Biochemist: An isoleucine on one of the target's helices stands out at this site, with every CDR loop of our nanobody reaching toward it. The target is a P27 family phage terminase small subunit from Bacillota, possibly just one domain of it.

Target sequence: MLTDKKITIRTNKIRNETIEKMRSLGVYREEFAIPIQRYADMRMQYDILCKTWRETGCKVTEKYTNKAGATNVRKAPLYLSMENLRRELIEMENLFGLTPKGLKAIKSKGLEQGKKSALGEALEKLEHKS

Starting nanobody: QVQLQESGGGSVQAGGSLRLSCVASGSTGSIIFMDWYRQAPGKQRELVAGIFNNGRIIYGDFVKGRFTISRDNAKNTVYLQMDSLKPEDTAVYYCAALVAEDDGDLRRYWGHGTQVTVSS

Predicted starting complex, target first:
């Protein structure tokens, strides 16, 4: 807020942990750096909202009185913000292969890093003929 | 390690405006979120507004359109502009700062509060 240093350190920890998990699954590529940074930023904001939500009574709904005096019920603004971020975070986690669904999708398309086809290996041998 | 000092409270008539200020001091480099709460007698403390380091704002249940949170990083200060005040806005208003601790946990520090009284 008054400085970005501590939030940057915590956000970088999330980013690096995300990268390490994706590398261990064979799904990391340098082209994902920007999406991964965005994911880490959003996860940091989500953690802040969850902490605030727990401290303010875990409200999911609120009473709302319109100008005519009628009382209605709506989602609390804080909960709505958390819900939107959660949805976006799950979607990015799927894209990163960090869920069973996302990992299966990456493996079914042969997008794992380091995987080689029999044809690719044959072409490499032809390139190295003496 | 973070101290917060509110100011700007007082008495006003309904329809009036007040601007609350919260100055942070101490280990302010660890602050990742600042927010305002209020508590009326016999009621639970409730979120009024909060602001992230990147300037994103959240507002509590009832205040969108009447209250505005802002900040001045050069002065380590967060403001709450309260317009169109109503008697039900009468409460003690507290500033808070959420701090990222070295162990990765988040801890909230509180100011002493400032009284806002809105008369009909």

Structural biologist: That is the target's I48, numbering each chain sequentially rather than by an antibody scheme. All the structures and binding outcomes here are computational estimates, and none has been measured.

Biochemist: What does the binder edit I32->L do in CDR1?

Structural biologist: The mutant scores level with the parent sequence, so the edit is not kept. Leucine rests on the target's I7 and I48 just as isoleucine does, though binder R71 loses touch with target M1. This nonpolar patch seems to accept either shape.

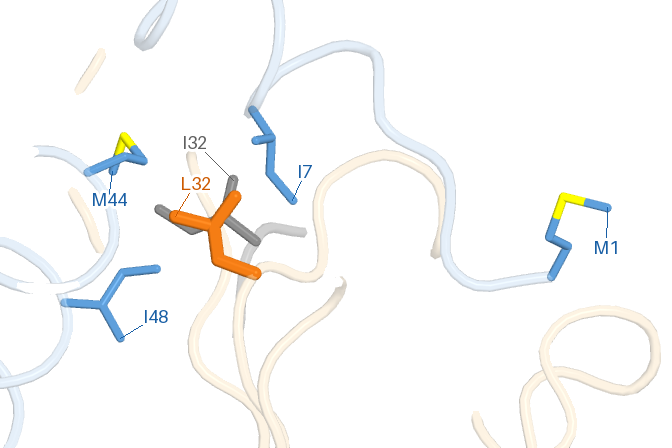
I32->L near target M1, I7, M44 and I48, with the old side chain gray, the new one orange and target residues blue. Dashes in these pictures mark polar contacts in a single prediction; some don't hold up in repeat predictions, and the text doesn't count them.

Biochemist: And next door, F33->M?

Structural biologist: That is a predicted loss. The phenylalanine lies against target I48, and with methionine there is no reliable model of the complex. Both are hydrophobic, so I infer that the broad, rigid ring gives support that a flexible chain cannot.

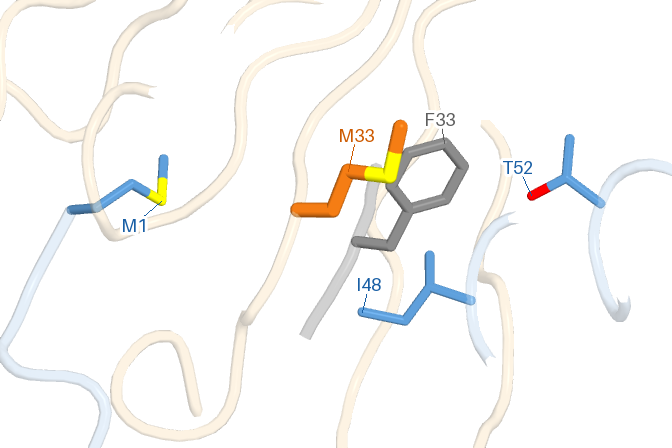
F33->M with target M1, I48 and T52.

Biochemist: How about L106->R, in CDR3?

Structural biologist: It scores below the parent sequence. Leucine nestles against the target's R10, D47 and K51, and its backbone hydrogen-bonds to K51. The arginine mutant cannot be placed with confidence. Despite the acidic D47, a positive charge beside R10 and K51 is probably unwelcome.

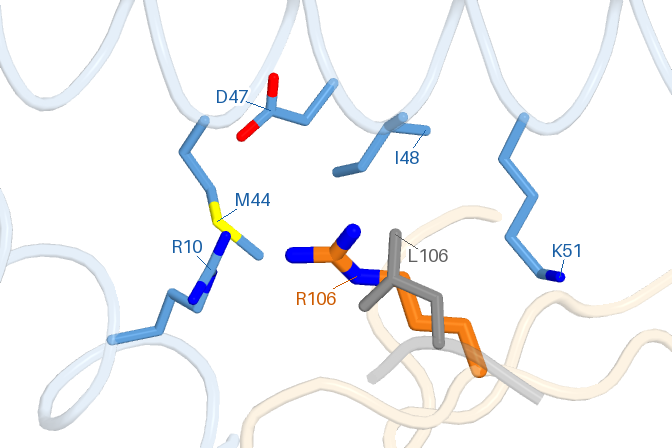
L106->R with target R10, M44, D47, I48 and K51.

Biochemist: What happens with N54->D, in CDR2?

Structural biologist: It brings a predicted gain, and this mutant becomes the parent sequence. Asparagine only grazes target Q45, whereas aspartate hydrogen-bonds to it, plausibly because a carboxylate is a good acceptor for the glutamine's amide. Other shifts may contribute: binder S30 gains a hydrogen bond to target D4, and binder D102 and L106 settle against target K6 and I48, respectively, while binder N53 eases away from target I7.

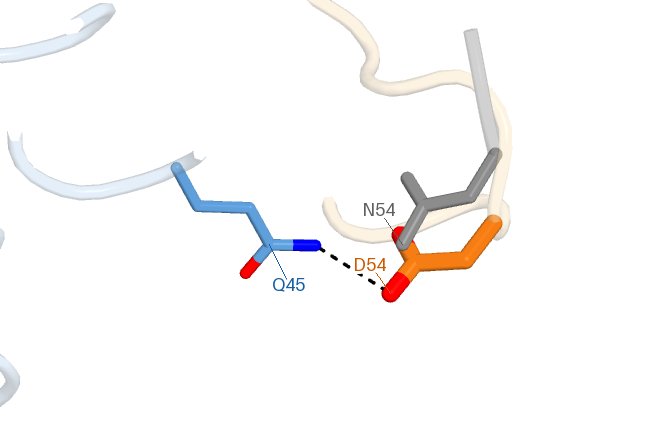
N54->D with target Q45.

Biochemist: And R108->H, in CDR3?

Structural biologist: A large predicted loss. Arginine hydrogen-bonds to target T52 and forms a salt bridge with target E55, while the histidine mutant has no trustworthy placement. Histidine is shorter and mostly uncharged at neutral pH, so it likely cannot serve those partners.

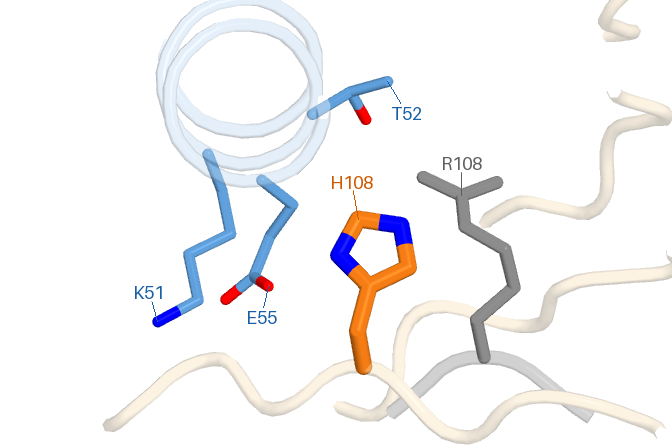
R108->H with target K51, T52 and E55.

Biochemist: Suppose we combine I32->L with L98->I and D105->E in CDR3?

Structural biologist: Together they score above the parent sequence, and all three are carried forward. Position 32 still touches the target's I7, M44 and I48, position 98 still touches I48 and K51, and position 105 still only brushes R10. The hydrogen bond from binder S30 to target D4 disappears. These contacts don't explain the gain, and no single edit can take the credit, although I32->L alone made no difference earlier.

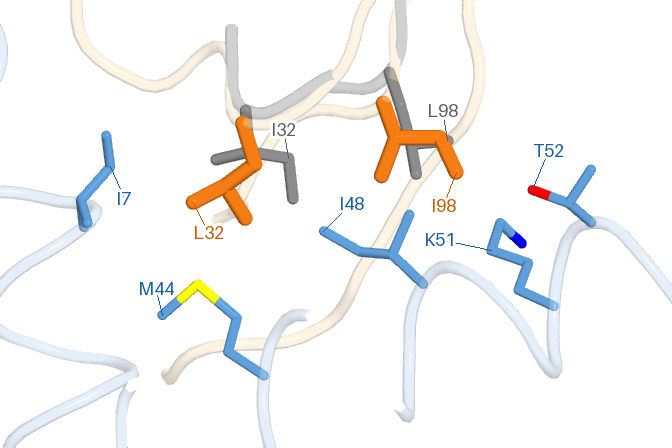
I32->L and L98->I with target I7, M44, I48, K51 and T52.

Biochemist: What about D35->N in CDR1, Y59->V in CDR2 and D103->I in CDR3?

Structural biologist: This mutant scores below the parent sequence. Position 35 gives up a faint contact with target T52, and position 59, which skims the target's P77 and L78, now skims only P77. The new isoleucine just reaches target I9, and binder S30 leans on target D4. These are all marginal changes, and they don't reveal which edit is responsible.

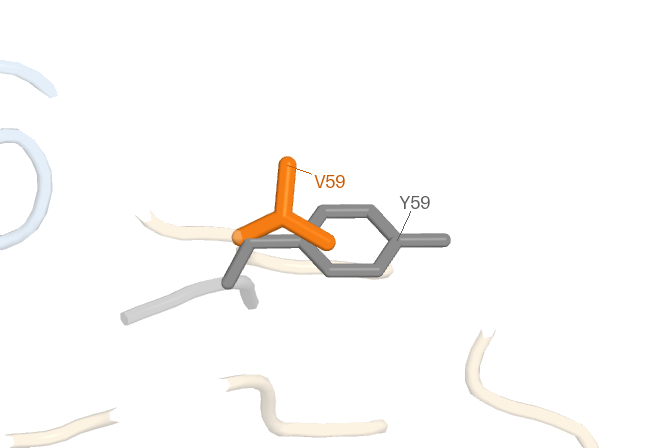
Y59->V, with no target residue near enough to be drawn.

Biochemist: How does N53->R fare in CDR2?

Structural biologist: There is no real change in its predicted standing, so it is left out. Arginine lies against target I7, which asparagine hardly reaches, and binder D61 picks up a salt bridge with target K59. Extra contacts evidently need not make a better design.

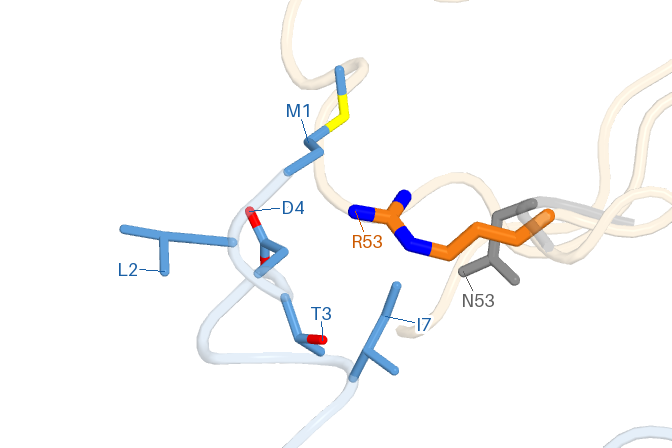
N53->R with target M1, L2, T3, D4 and I7.

Biochemist: And G29->S in CDR1, together with F52->Y in CDR2 and R108->M?

Structural biologist: The mutant scores far below the parent sequence, with no dependable model of the complex. G29 only skirts the target's T3, D4 and I7, but F52 sits on Q45, I48 and L49, where tyrosine would add a polar hydroxyl. Methionine at 108 cannot make arginine's polar links to target T52 and E55. That fits the histidine result, but the blame cannot be assigned to one edit.

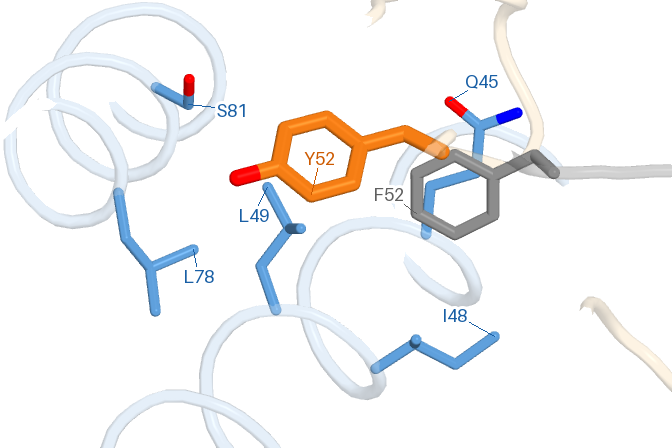
F52->Y, with the mutant laid onto the parent sequence's pose, beside target Q45, I48, L49, L78 and S81.

Biochemist: What if G29->S comes with T28->I in CDR1 and R107->E in CDR3?

Structural biologist: That scores about even with the parent sequence, which stays in place. Isoleucine at 28 newly brushes target M1, and serine shifts the light contacts of position 29 to the target's M1, L2 and T3. Position 107 grazes target K51 with either charge. All three look peripheral, which makes G29->S a less likely culprit in the previous mutant.

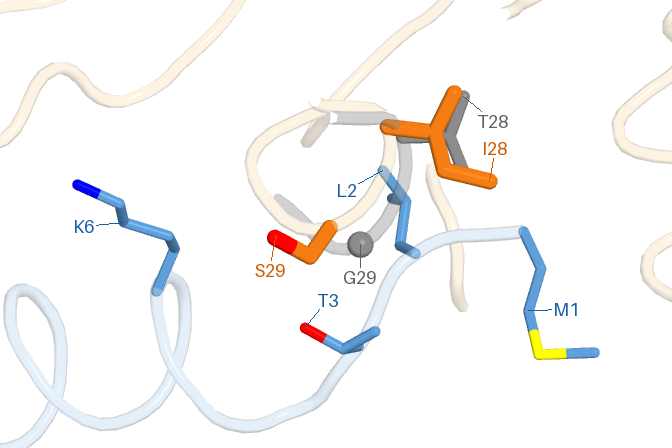
G29->S and T28->I with target M1, L2, T3 and K6.

Biochemist: And T28->I alone?

Structural biologist: Neither a predicted gain nor a loss, and it is not adopted. Threonine and isoleucine both lack a lasting contact with the target, so the added hydrophobic surface apparently has nothing to cover.

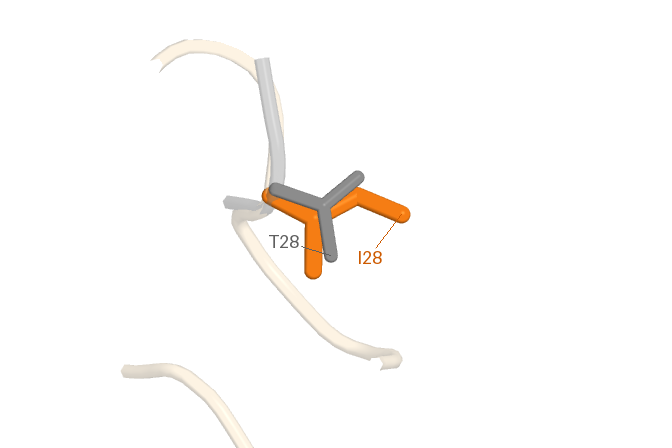
T28->I, with no target residue within drawing range.

Biochemist: What does I98->V do?

Structural biologist: It roughly ties with the parent sequence, so isoleucine stays. The shorter valine keeps target I48 but lets go of K51. Binder R108 loses its salt bridge with target E55 while settling onto T52, binder W110 meets target T56, and binder R45 gains a backbone hydrogen bond with target K59. The changes may offset one another, and they suggest that this salt bridge is not the arginine's whole contribution.

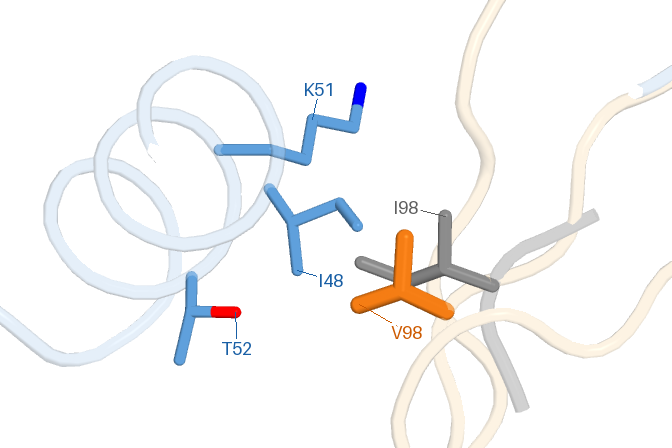
I98->V with target I48, K51 and T52.

Biochemist: How about F52->E, with A100->W and R107->W in CDR3?

Structural biologist: The predicted loss is large, and no convincing complex emerges. Glutamate would put a charge where phenylalanine covers the target's Q45, I48 and L49, a poor match for the two nonpolar residues. The tryptophans add bulk where A100 and R107 lightly touch target K6 and K51, respectively. I suspect the glutamate, but crowding could also be responsible.

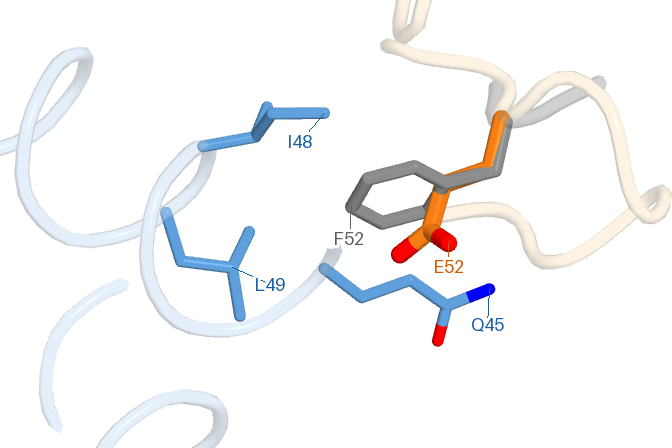
F52->E, with the mutant superimposed on the parent sequence's pose, beside target Q45, I48 and L49.

Biochemist: And I58->Y, in CDR2?

Structural biologist: It scores below the parent sequence. Isoleucine rests on target L49, and tyrosine keeps that contact while adding L78, so the contacts alone don't account for the loss. Perhaps the larger ring or its hydroxyl fits poorly among those leucines.

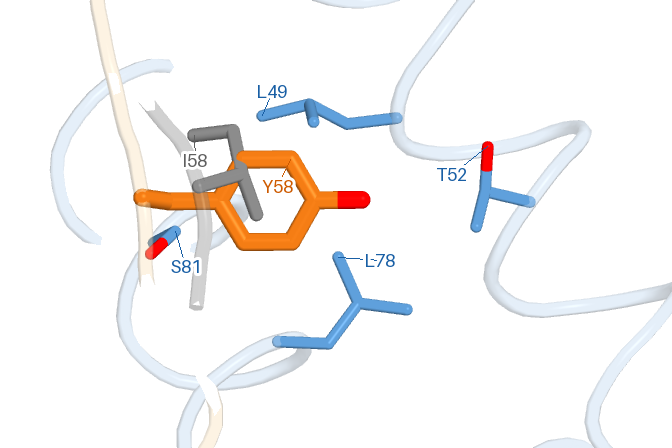
I58->Y with target L49, T52, L78 and S81.

Biochemist: What about V99->A, in CDR3?

Structural biologist: The result is a predicted gain, and the edit is kept. Neither valine nor alanine makes steady contact with the target, so there is no direct explanation. A smaller side chain might let the loop settle more comfortably, but that is conjecture.

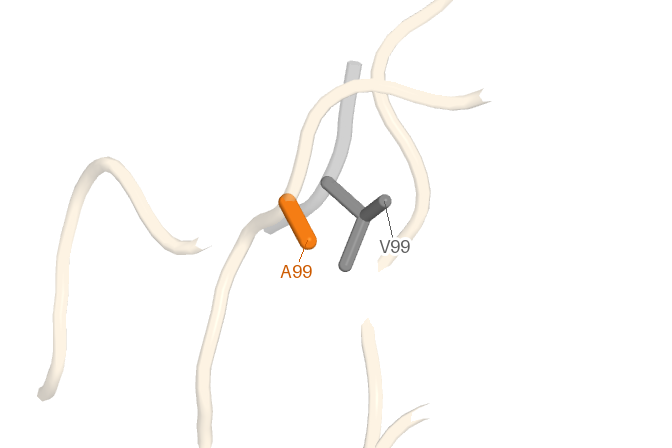
V99->A, with no target residue close enough to show.

Biochemist: Which design comes out best overall?

Structural biologist: The one carrying I32->L, N54->D, L98->I, V99->A and D105->E. It scores far above the starting nanobody, and its interface is predicted with confidence.

Final nanobody: QVQLQESGGGSVQAGGSLRLSCVASGSTGSILFMDWYRQAPGKQRELVAGIFNDGRIIYGDFVKGRFTISRDNAKNTVYLQMDSLKPEDTAVYYCAAIAAEDDGELRRYWGHGTQVTVSS

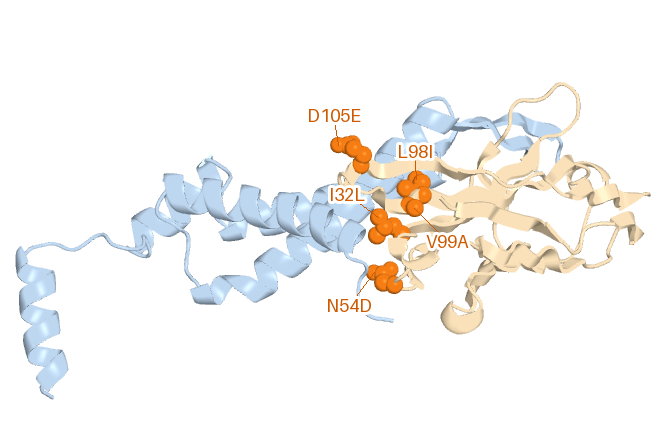
The whole final complex, with the target pale blue, the binder pale orange and side chains that differ from the start as orange spheres.

Biochemist: So what does this target want from a binder?

Structural biologist: The predictions favor a hydrophobic core around target I48, built from binder L32, F33, F52, I98 and L106, with I58 covering the neighboring L49. Position 33 prefers its aromatic ring to methionine, while 32 and 98 accept similar branched aliphatic residues. Phenylalanine looks the safest choice at 52, though it was only replaced alongside other edits.

Around that core, they favor matched polar partners: binder D54 and R56 for target Q45, binder D102 for target K6, and a long, positive arginine at binder 108 for target T52 and E55. Behind the interface, alanine is preferred to valine at binder 99.

They argue against a positive charge at binder 106, tyrosine at 58 and giving up the arginine at 108, and they show little reward for simply adding contacts at the rim.